Engineer: The binder covers a patch of strands and loops where a phenylalanine sits among charged and polar side chains. The target is a DUF669 domain-containing protein from Phascolarctobacterium faecium.

Its sequence is: MAIKLVETGFSIIPEGIYIFKIVEVEYKKDFGKMIITLATKKGMKQIERYNLVKSNGEANEGAMKAFSFFAKTALNDFSLDEIDENDLIGCFVKGVIEHDRRESTKDPDKMVTFTKLTNLEPAIGFEESESSKGDPLDDLDNL

The starting minibinder, 63 residues long, is: GLEEIYERFKKKYKKALMEHLYKQAQKDPTKKGMKEFFRKNFPPGDTDWYNAIMEFYEEIKKQ

Modelled complex:
């Protein structure tokens, strides 16, 4: 069965602190590519990619460490030696979205914005969050 | 030939990659074909895998 890939046309997530739910995991075993799709409570999506294996078949140690930290954070168990990557689906992490604006390599007169997910911490759900409380701007509007 | 290049490259690169590239070369050995293979399977900027794919292409081109 082939796994169909989607285009990465997701909206830019505003900078801030979010709780993410892991909604999709794709592991391309033949190439060592781990692709994680995360979603905020409002449905904004972030994709994290880990290139776990080099083209020569050797482990990519930096990417393995980064993915291991991500997985242990999502499962809230830093004693783990191994996982089934599908166990990540439905897990939550807390993290910070930062923007990185750079000149386009295709057109230096244009700026592009990339999102980075940093400062990962364990989380247990969306309960605290962004739902019916509204955002800070909505609070100001109520005055 | 293609088989000799494939067997030599399996010593250097991950077996699964070389199996896919062998099939790709049998179907479409052109530079465009190899670039399309890369684009479908890897994000932009994955230079390690891109260089491996293009190294294989350059050896085929010499034949």

How do they meet?

Analyst: Every structure and outcome here is computed, and none is measured. Binder Leu17, His20, Phe37, Asn41, Phe42 and Trp49 gather around target Phe31. Binder Tyr13, Lys14, Asp48 and Trp49 hold the target loop from Val53 to Gly57. Binder Ala16 and His20 meet target Asp30, while binder Pro43 rests on target Arg49 and binder Asp46 pairs with target Lys33.

Engineer: With that as the working design, what do the binder changes p.Lys14Arg and p.Asp48Ser do?

Analyst: The design ranks far lower. Lys14 hydrogen-bonds to the backbone of target Asp30 and Ser55, and Asp48 also bonds to Ser55. The new design has no reliable placement. Serine may fall short, or arginine's broad tip may fit poorly, but the effects cannot be separated.

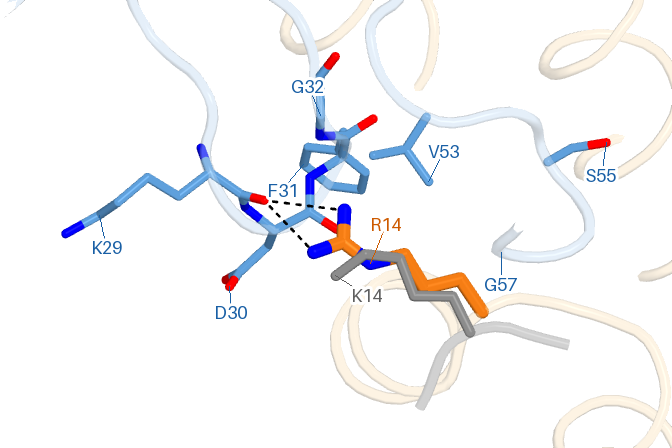
Binder p.Lys14Arg near target Asp30, Val53 and Ser55, with the old side chain gray, the new one orange and target residues blue. Each close-up shows one of several predicted models, with close polar atoms joined by dashes; the description keeps to bonds found in a majority of the models.

Engineer: What about p.Asn41Leu with p.Phe42Met?

Analyst: That design is much less likely to bind, by the model. Both original residues lie against target Phe31, and Phe42 also touches target Lys33. No dependable arrangement emerges afterward. Trading a ring for a flexible chain may loosen the packing, though either change could be responsible.

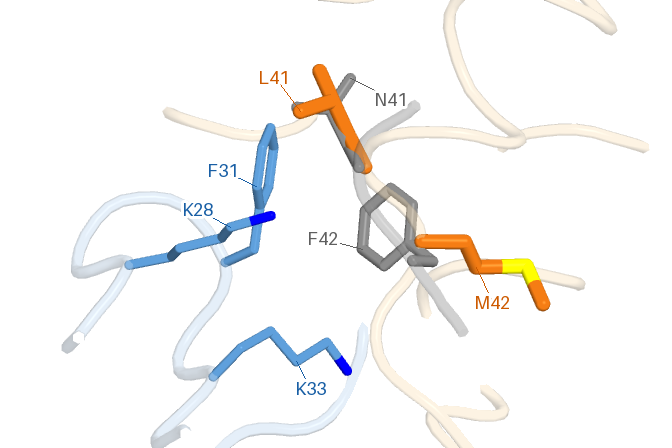
Binder p.Asn41Leu and p.Phe42Met, overlaid on the earlier pose, near target Lys28, Phe31 and Lys33.

Engineer: How do p.His20Arg and p.Trp49Tyr fare together?

Analyst: They come out far behind in the prediction. His20, in helix 2, hydrogen-bonds to target Asp30 and touches Phe31. Trp49, in helix 4, spans target Phe31, Lys33 and the Ser55 loop. With both replaced, the binder's position is uncertain, and this pair alone cannot show which matters.

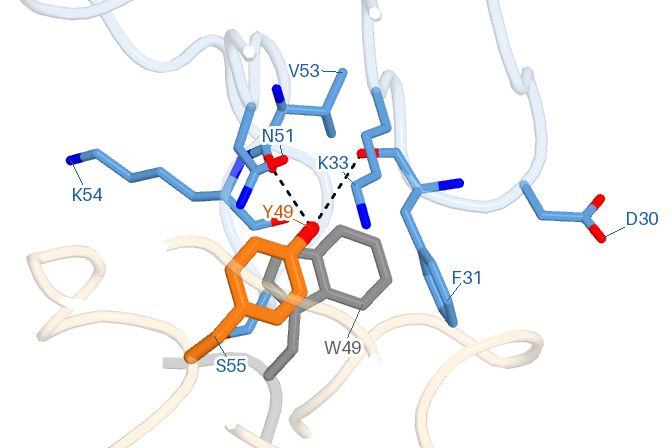
Binder p.Trp49Tyr near target Phe31, Lys33, Asn51 and Val53.

Engineer: And p.Trp49Tyr alone?

Analyst: It ranks higher and becomes the working design. Tryptophan hydrogen-bonds to the backbone of target Val53. Tyrosine keeps that link and the same packing partners, and also bonds to the backbone of target Phe31 and Lys54. Binder Lys14 gains a bond to target Lys29's backbone, and it and Leu17 now lean on target Ser55. A smaller ring with a hydroxyl seems to suit this exposed backbone. The previous loss therefore points to p.His20Arg, alone or in combination.

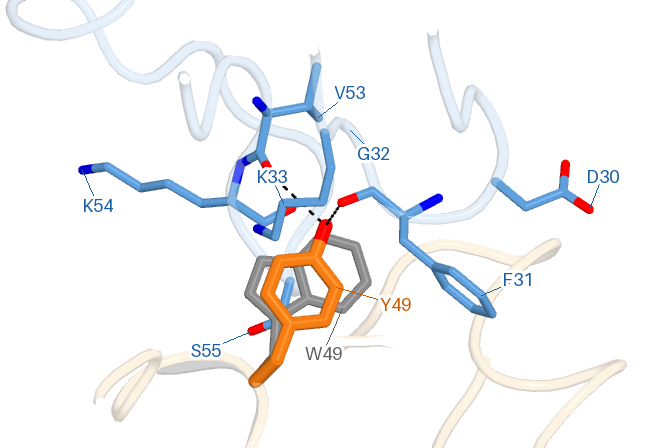
Binder p.Trp49Tyr beside target Phe31, Val53, Lys54 and Ser55.

Engineer: What happens with p.Asp46Lys?

Analyst: The predicted effect is strongly negative. This loop aspartate forms a salt bridge with target Lys33. Lysine would put like charges together, which plausibly explains why the model cannot settle on a complex.

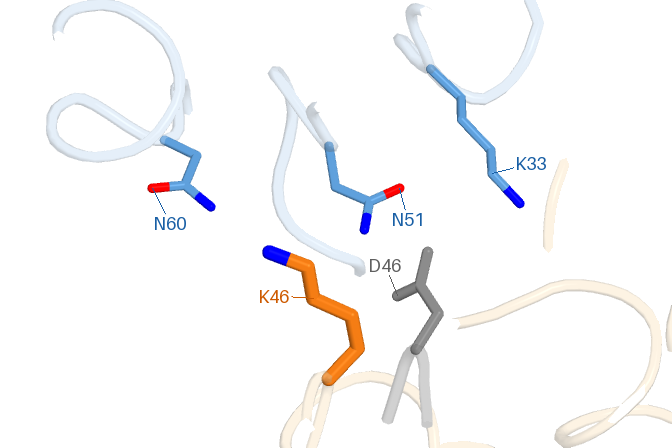
Binder p.Asp46Lys near target Lys33, Asn51 and Asn60.

Engineer: Where does p.Lys14Pro land?

Analyst: It ranks far lower. Binder Lys14 makes a backbone-to-backbone hydrogen bond with target Ser55 and lies along Val53 and Gly57. The proline design gives no trustworthy contacts. Proline lacks an amide hydrogen and restricts the backbone, so it may disrupt the pairing of these loops.

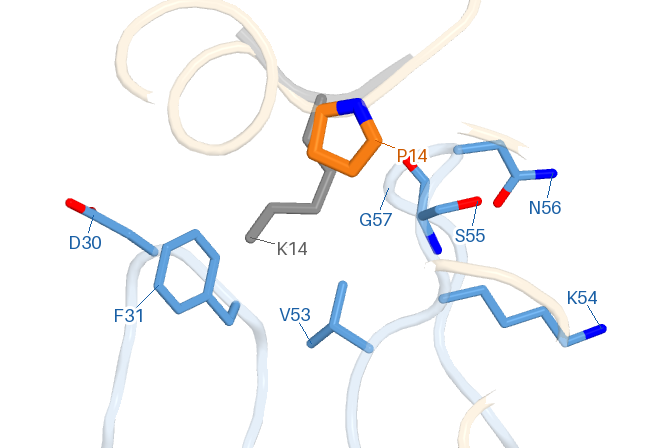
Binder p.Lys14Pro, overlaid on the earlier pose, near target Val53, Ser55 and Gly57.

Engineer: What does p.Lys40Leu do in helix 3?

Analyst: The design is expected to be a much weaker binder. Lys40 only grazes target Lys28, yet with leucine the binder has no clear placement. The contacts do not explain so large a loss.

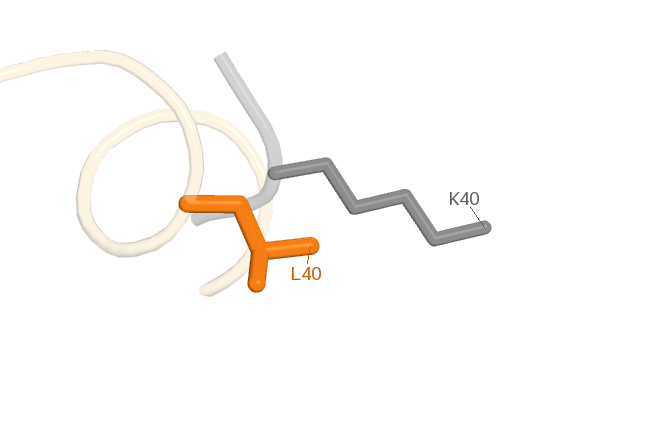
Binder p.Lys40Leu, with no target residue near enough to draw.

Engineer: How about p.Lys14Leu with p.Ala16Lys?

Analyst: The pair comes out ahead in the prediction, and both join the working design. Leu14 keeps the backbone bond to target Ser55 and the packing against Val53 and Gly57, but gives up the bonds to Lys29 and Asp30. Lys16 rests on target Asp30, as alanine does. Binder Asp48 gains packing on target Ser55, while binder positions 14 and 17 lose theirs, and binder Phe37 leaves target Phe31. Leucine may suit the nonpolar valine, and lysine may complement Asp30's charge, although no salt bridge appears. Neither change can take the credit alone.

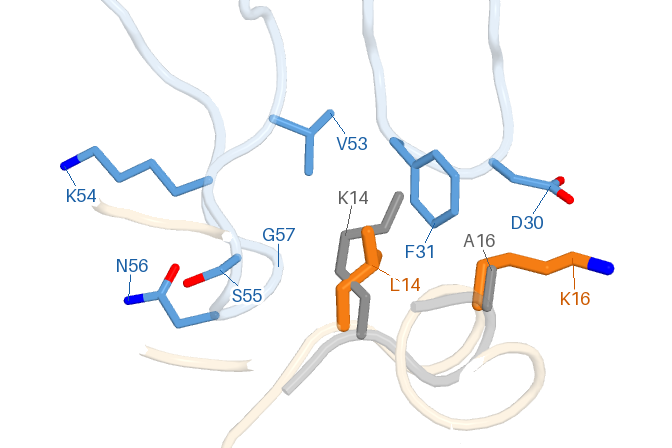
Binder p.Lys14Leu and p.Ala16Lys near target Asp30, Val53, Ser55 and Gly57.

Engineer: From there, what does p.Leu14Arg give?

Analyst: A design much less likely to bind, by the model. Leucine's fit against target Val53 and Gly57 gives way to an unresolved interface. Since lysine is tolerated here in earlier designs, arginine's shape seems a likelier cause than charge alone.

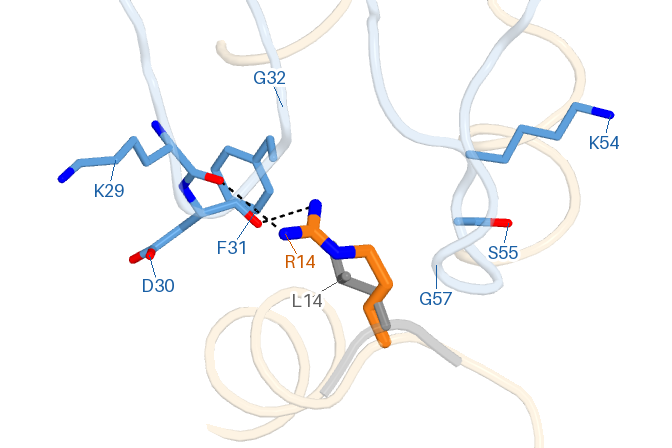
Binder p.Leu14Arg near target Asp30, Phe31, Ser55 and Gly57.

Engineer: And p.Lys12Tyr together with p.Asn41Tyr?

Analyst: That design ranks far lower. Lys12, in helix 1, only brushes target Asn56, while Asn41 sits against target Phe31. The new contacts cannot be read reliably. Both designs that replace Asn41 lose heavily, hinting at limited room, but each carries another change.

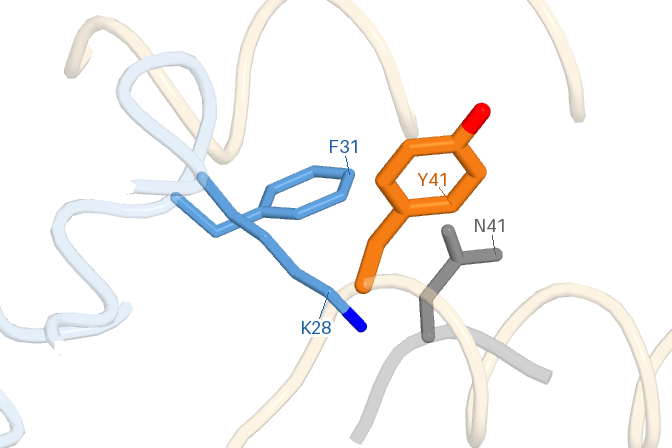
Binder p.Asn41Tyr, overlaid on the earlier pose, near target Lys28 and Phe31.

Engineer: What is the effect of p.His20Gln?

Analyst: The predicted effect is negative. Glutamine keeps the hydrogen bond to target Asp30 and the contact with Phe31, but loses histidine's packing against Asp30. Binder Leu14 newly touches target Phe31. The flat ring apparently supplies a fit that hydrogen bonding alone does not replace.

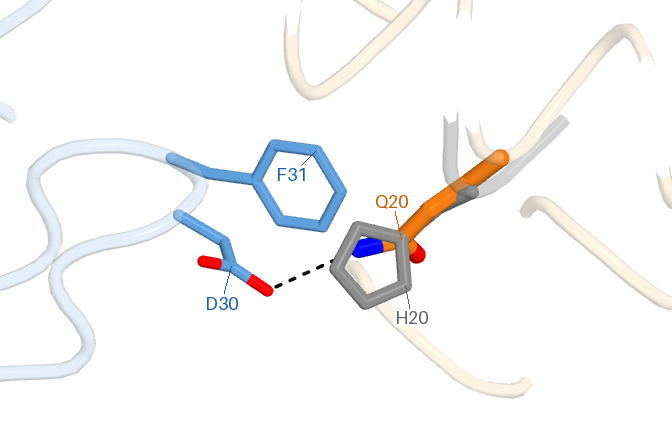
Binder p.His20Gln beside target Asp30 and Phe31.

Engineer: How does p.Lys12Thr compare?

Analyst: It comes out behind in the prediction. Lysine and threonine both make only glancing contact with target Asn56, so the interface offers no explanation. Threonine's lower preference for helices is one possibility.

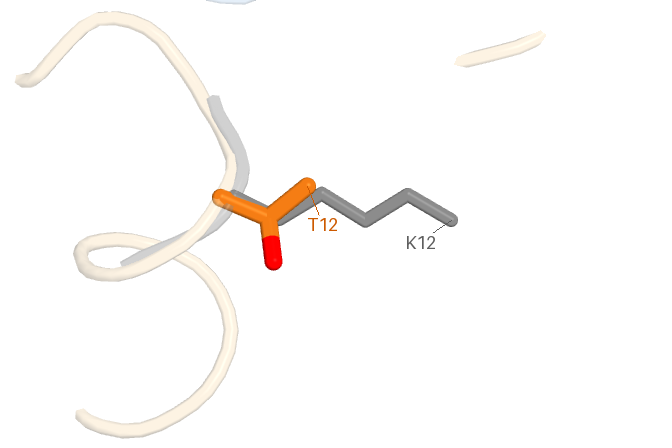
Binder p.Lys12Thr, with no target residue within drawing range.

Engineer: What about p.Asp48Arg?

Analyst: It is expected to be a far weaker binder. Asp48, in helix 4, nestles against target Ser55 and hydrogen-bonds to its side chain and backbone. With arginine, no convincing complex forms in the model. A long, positive donor probably cannot stand in for a short acceptor here.

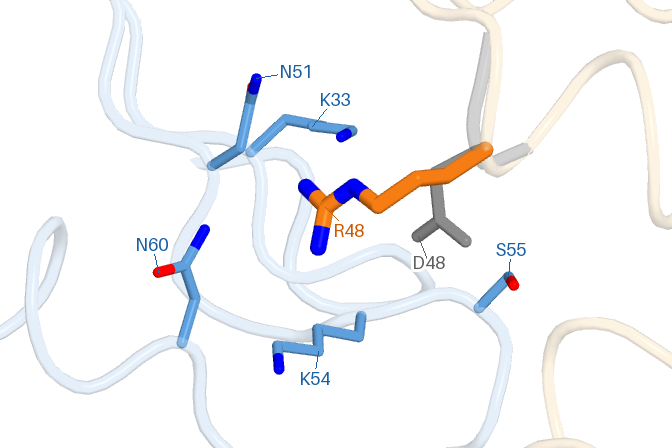
Binder p.Asp48Arg, overlaid on the earlier pose, near target Lys33, Lys54 and Ser55.

Engineer: What follows from p.Tyr13Glu?

Analyst: The design ranks much lower. The loop residue Tyr13 lies against target Ser55, and with glutamate the binding geometry is undetermined. Losing the broad ring may remove support from both the contact and the binder's own loop.

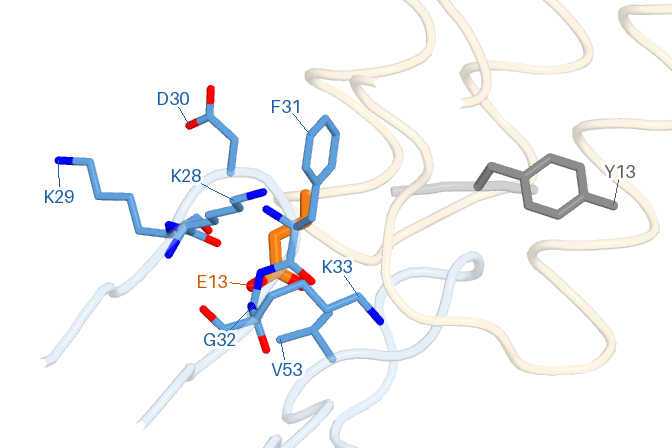
Binder p.Tyr13Glu, overlaid on the earlier pose, near target Asp30, Phe31 and Val53.

Engineer: And p.Leu17Glu?

Analyst: The predicted effect is large and negative. Leu17, in helix 2, gives target Phe31 a nonpolar partner, and the glutamate design finds no firm seat. Burying a carboxylate against that ring, near target Asp30, is probably costly.

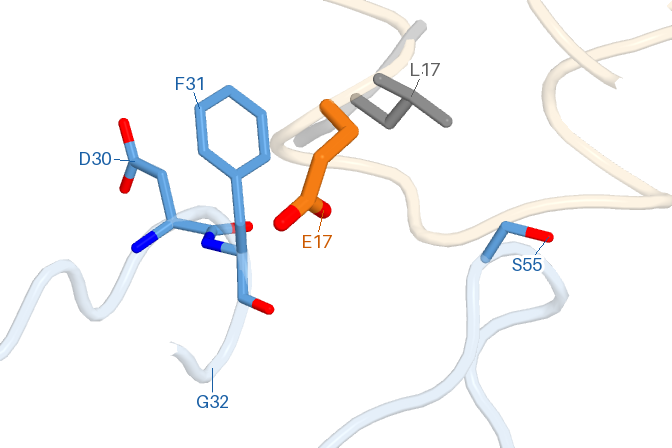
Binder p.Leu17Glu, overlaid on the earlier pose, near target Asp30, Phe31 and Ser55.

Engineer: What does p.Pro43Asp do?

Analyst: It makes the design more likely to bind, by the model, and is carried forward. In the working design, Pro43 no longer has a consistent target contact. Aspartate forms salt bridges with target Lys33 and Arg49 and lies against the latter. Binder Asp46 gains a hydrogen bond to target Asn51, and binder Asp48's backbone bonds to target Ser55, while binder Phe42 and Tyr49 lose their packing on target Lys33. An acid in this loop seems to complement the basic patch opposite.

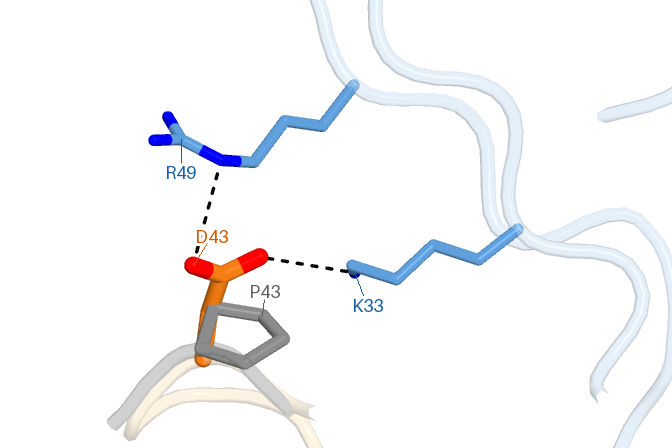
Binder p.Pro43Asp beside target Lys33 and Arg49.

Engineer: How does p.Lys12Arg fare?

Analyst: It ranks about the same, so the working design keeps lysine. Either side chain merely skims target Asn56, and both are long and positive, which may explain the tie.

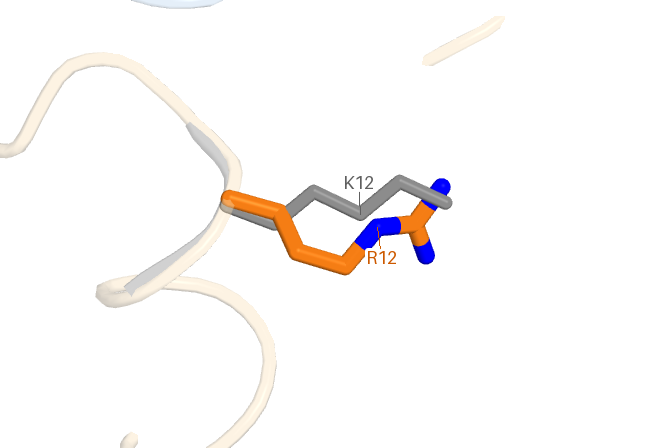
Binder p.Lys12Arg, with no target residue close enough to show.

Engineer: Which design is best overall?

Analyst: The one carrying p.Lys14Leu, p.Ala16Lys, p.Pro43Asp and p.Trp49Tyr. It ranks far higher than the start, and its interface is predicted with confidence.

Its sequence is: GLEEIYERFKKKYLKKLMEHLYKQAQKDPTKKGMKEFFRKNFDPGDTDYYNAIMEFYEEIKKQ

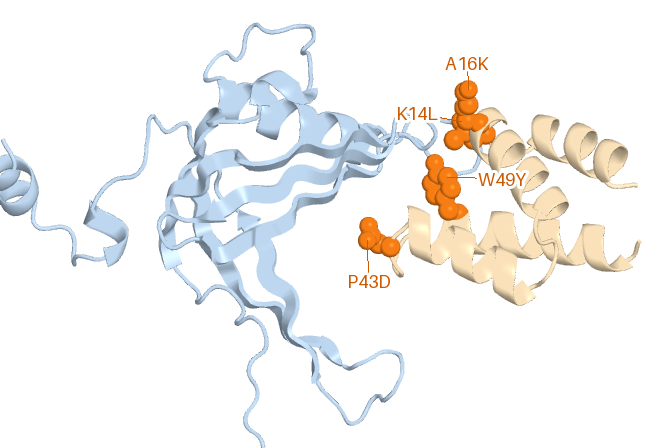
The whole final complex, with the target pale blue, the binder pale orange and side chains that differ from the start as orange spheres.

Engineer: So what does this target want from a binder?

Analyst: Around target Phe31, the predictions favor nonpolar and ring-shaped partners: binder Leu17, Phe42 and His20, which also bonds to target Asp30. At binder position 49 they prefer tyrosine, whose hydroxyl can reach exposed target backbone. Along the target's Ser55 loop, they favor a ring at binder position 13, a short acceptor at 48, and backbone pairing at 14, where leucine does well together with Lys16. Opposite target Lys33 and Arg49, they favor aspartates at binder positions 43 and 46.

On the binder, they argue against arginine at 14 or 48 and probably 20, proline at 14, lysine at 46, and glutamate at 13 or 17. Asn41 and Phe42 look worth keeping, though the evidence comes only from paired changes. Even the fringe calls for care, since leucine at 40 and threonine at 12 both lower predicted binding at positions that scarcely reach the target.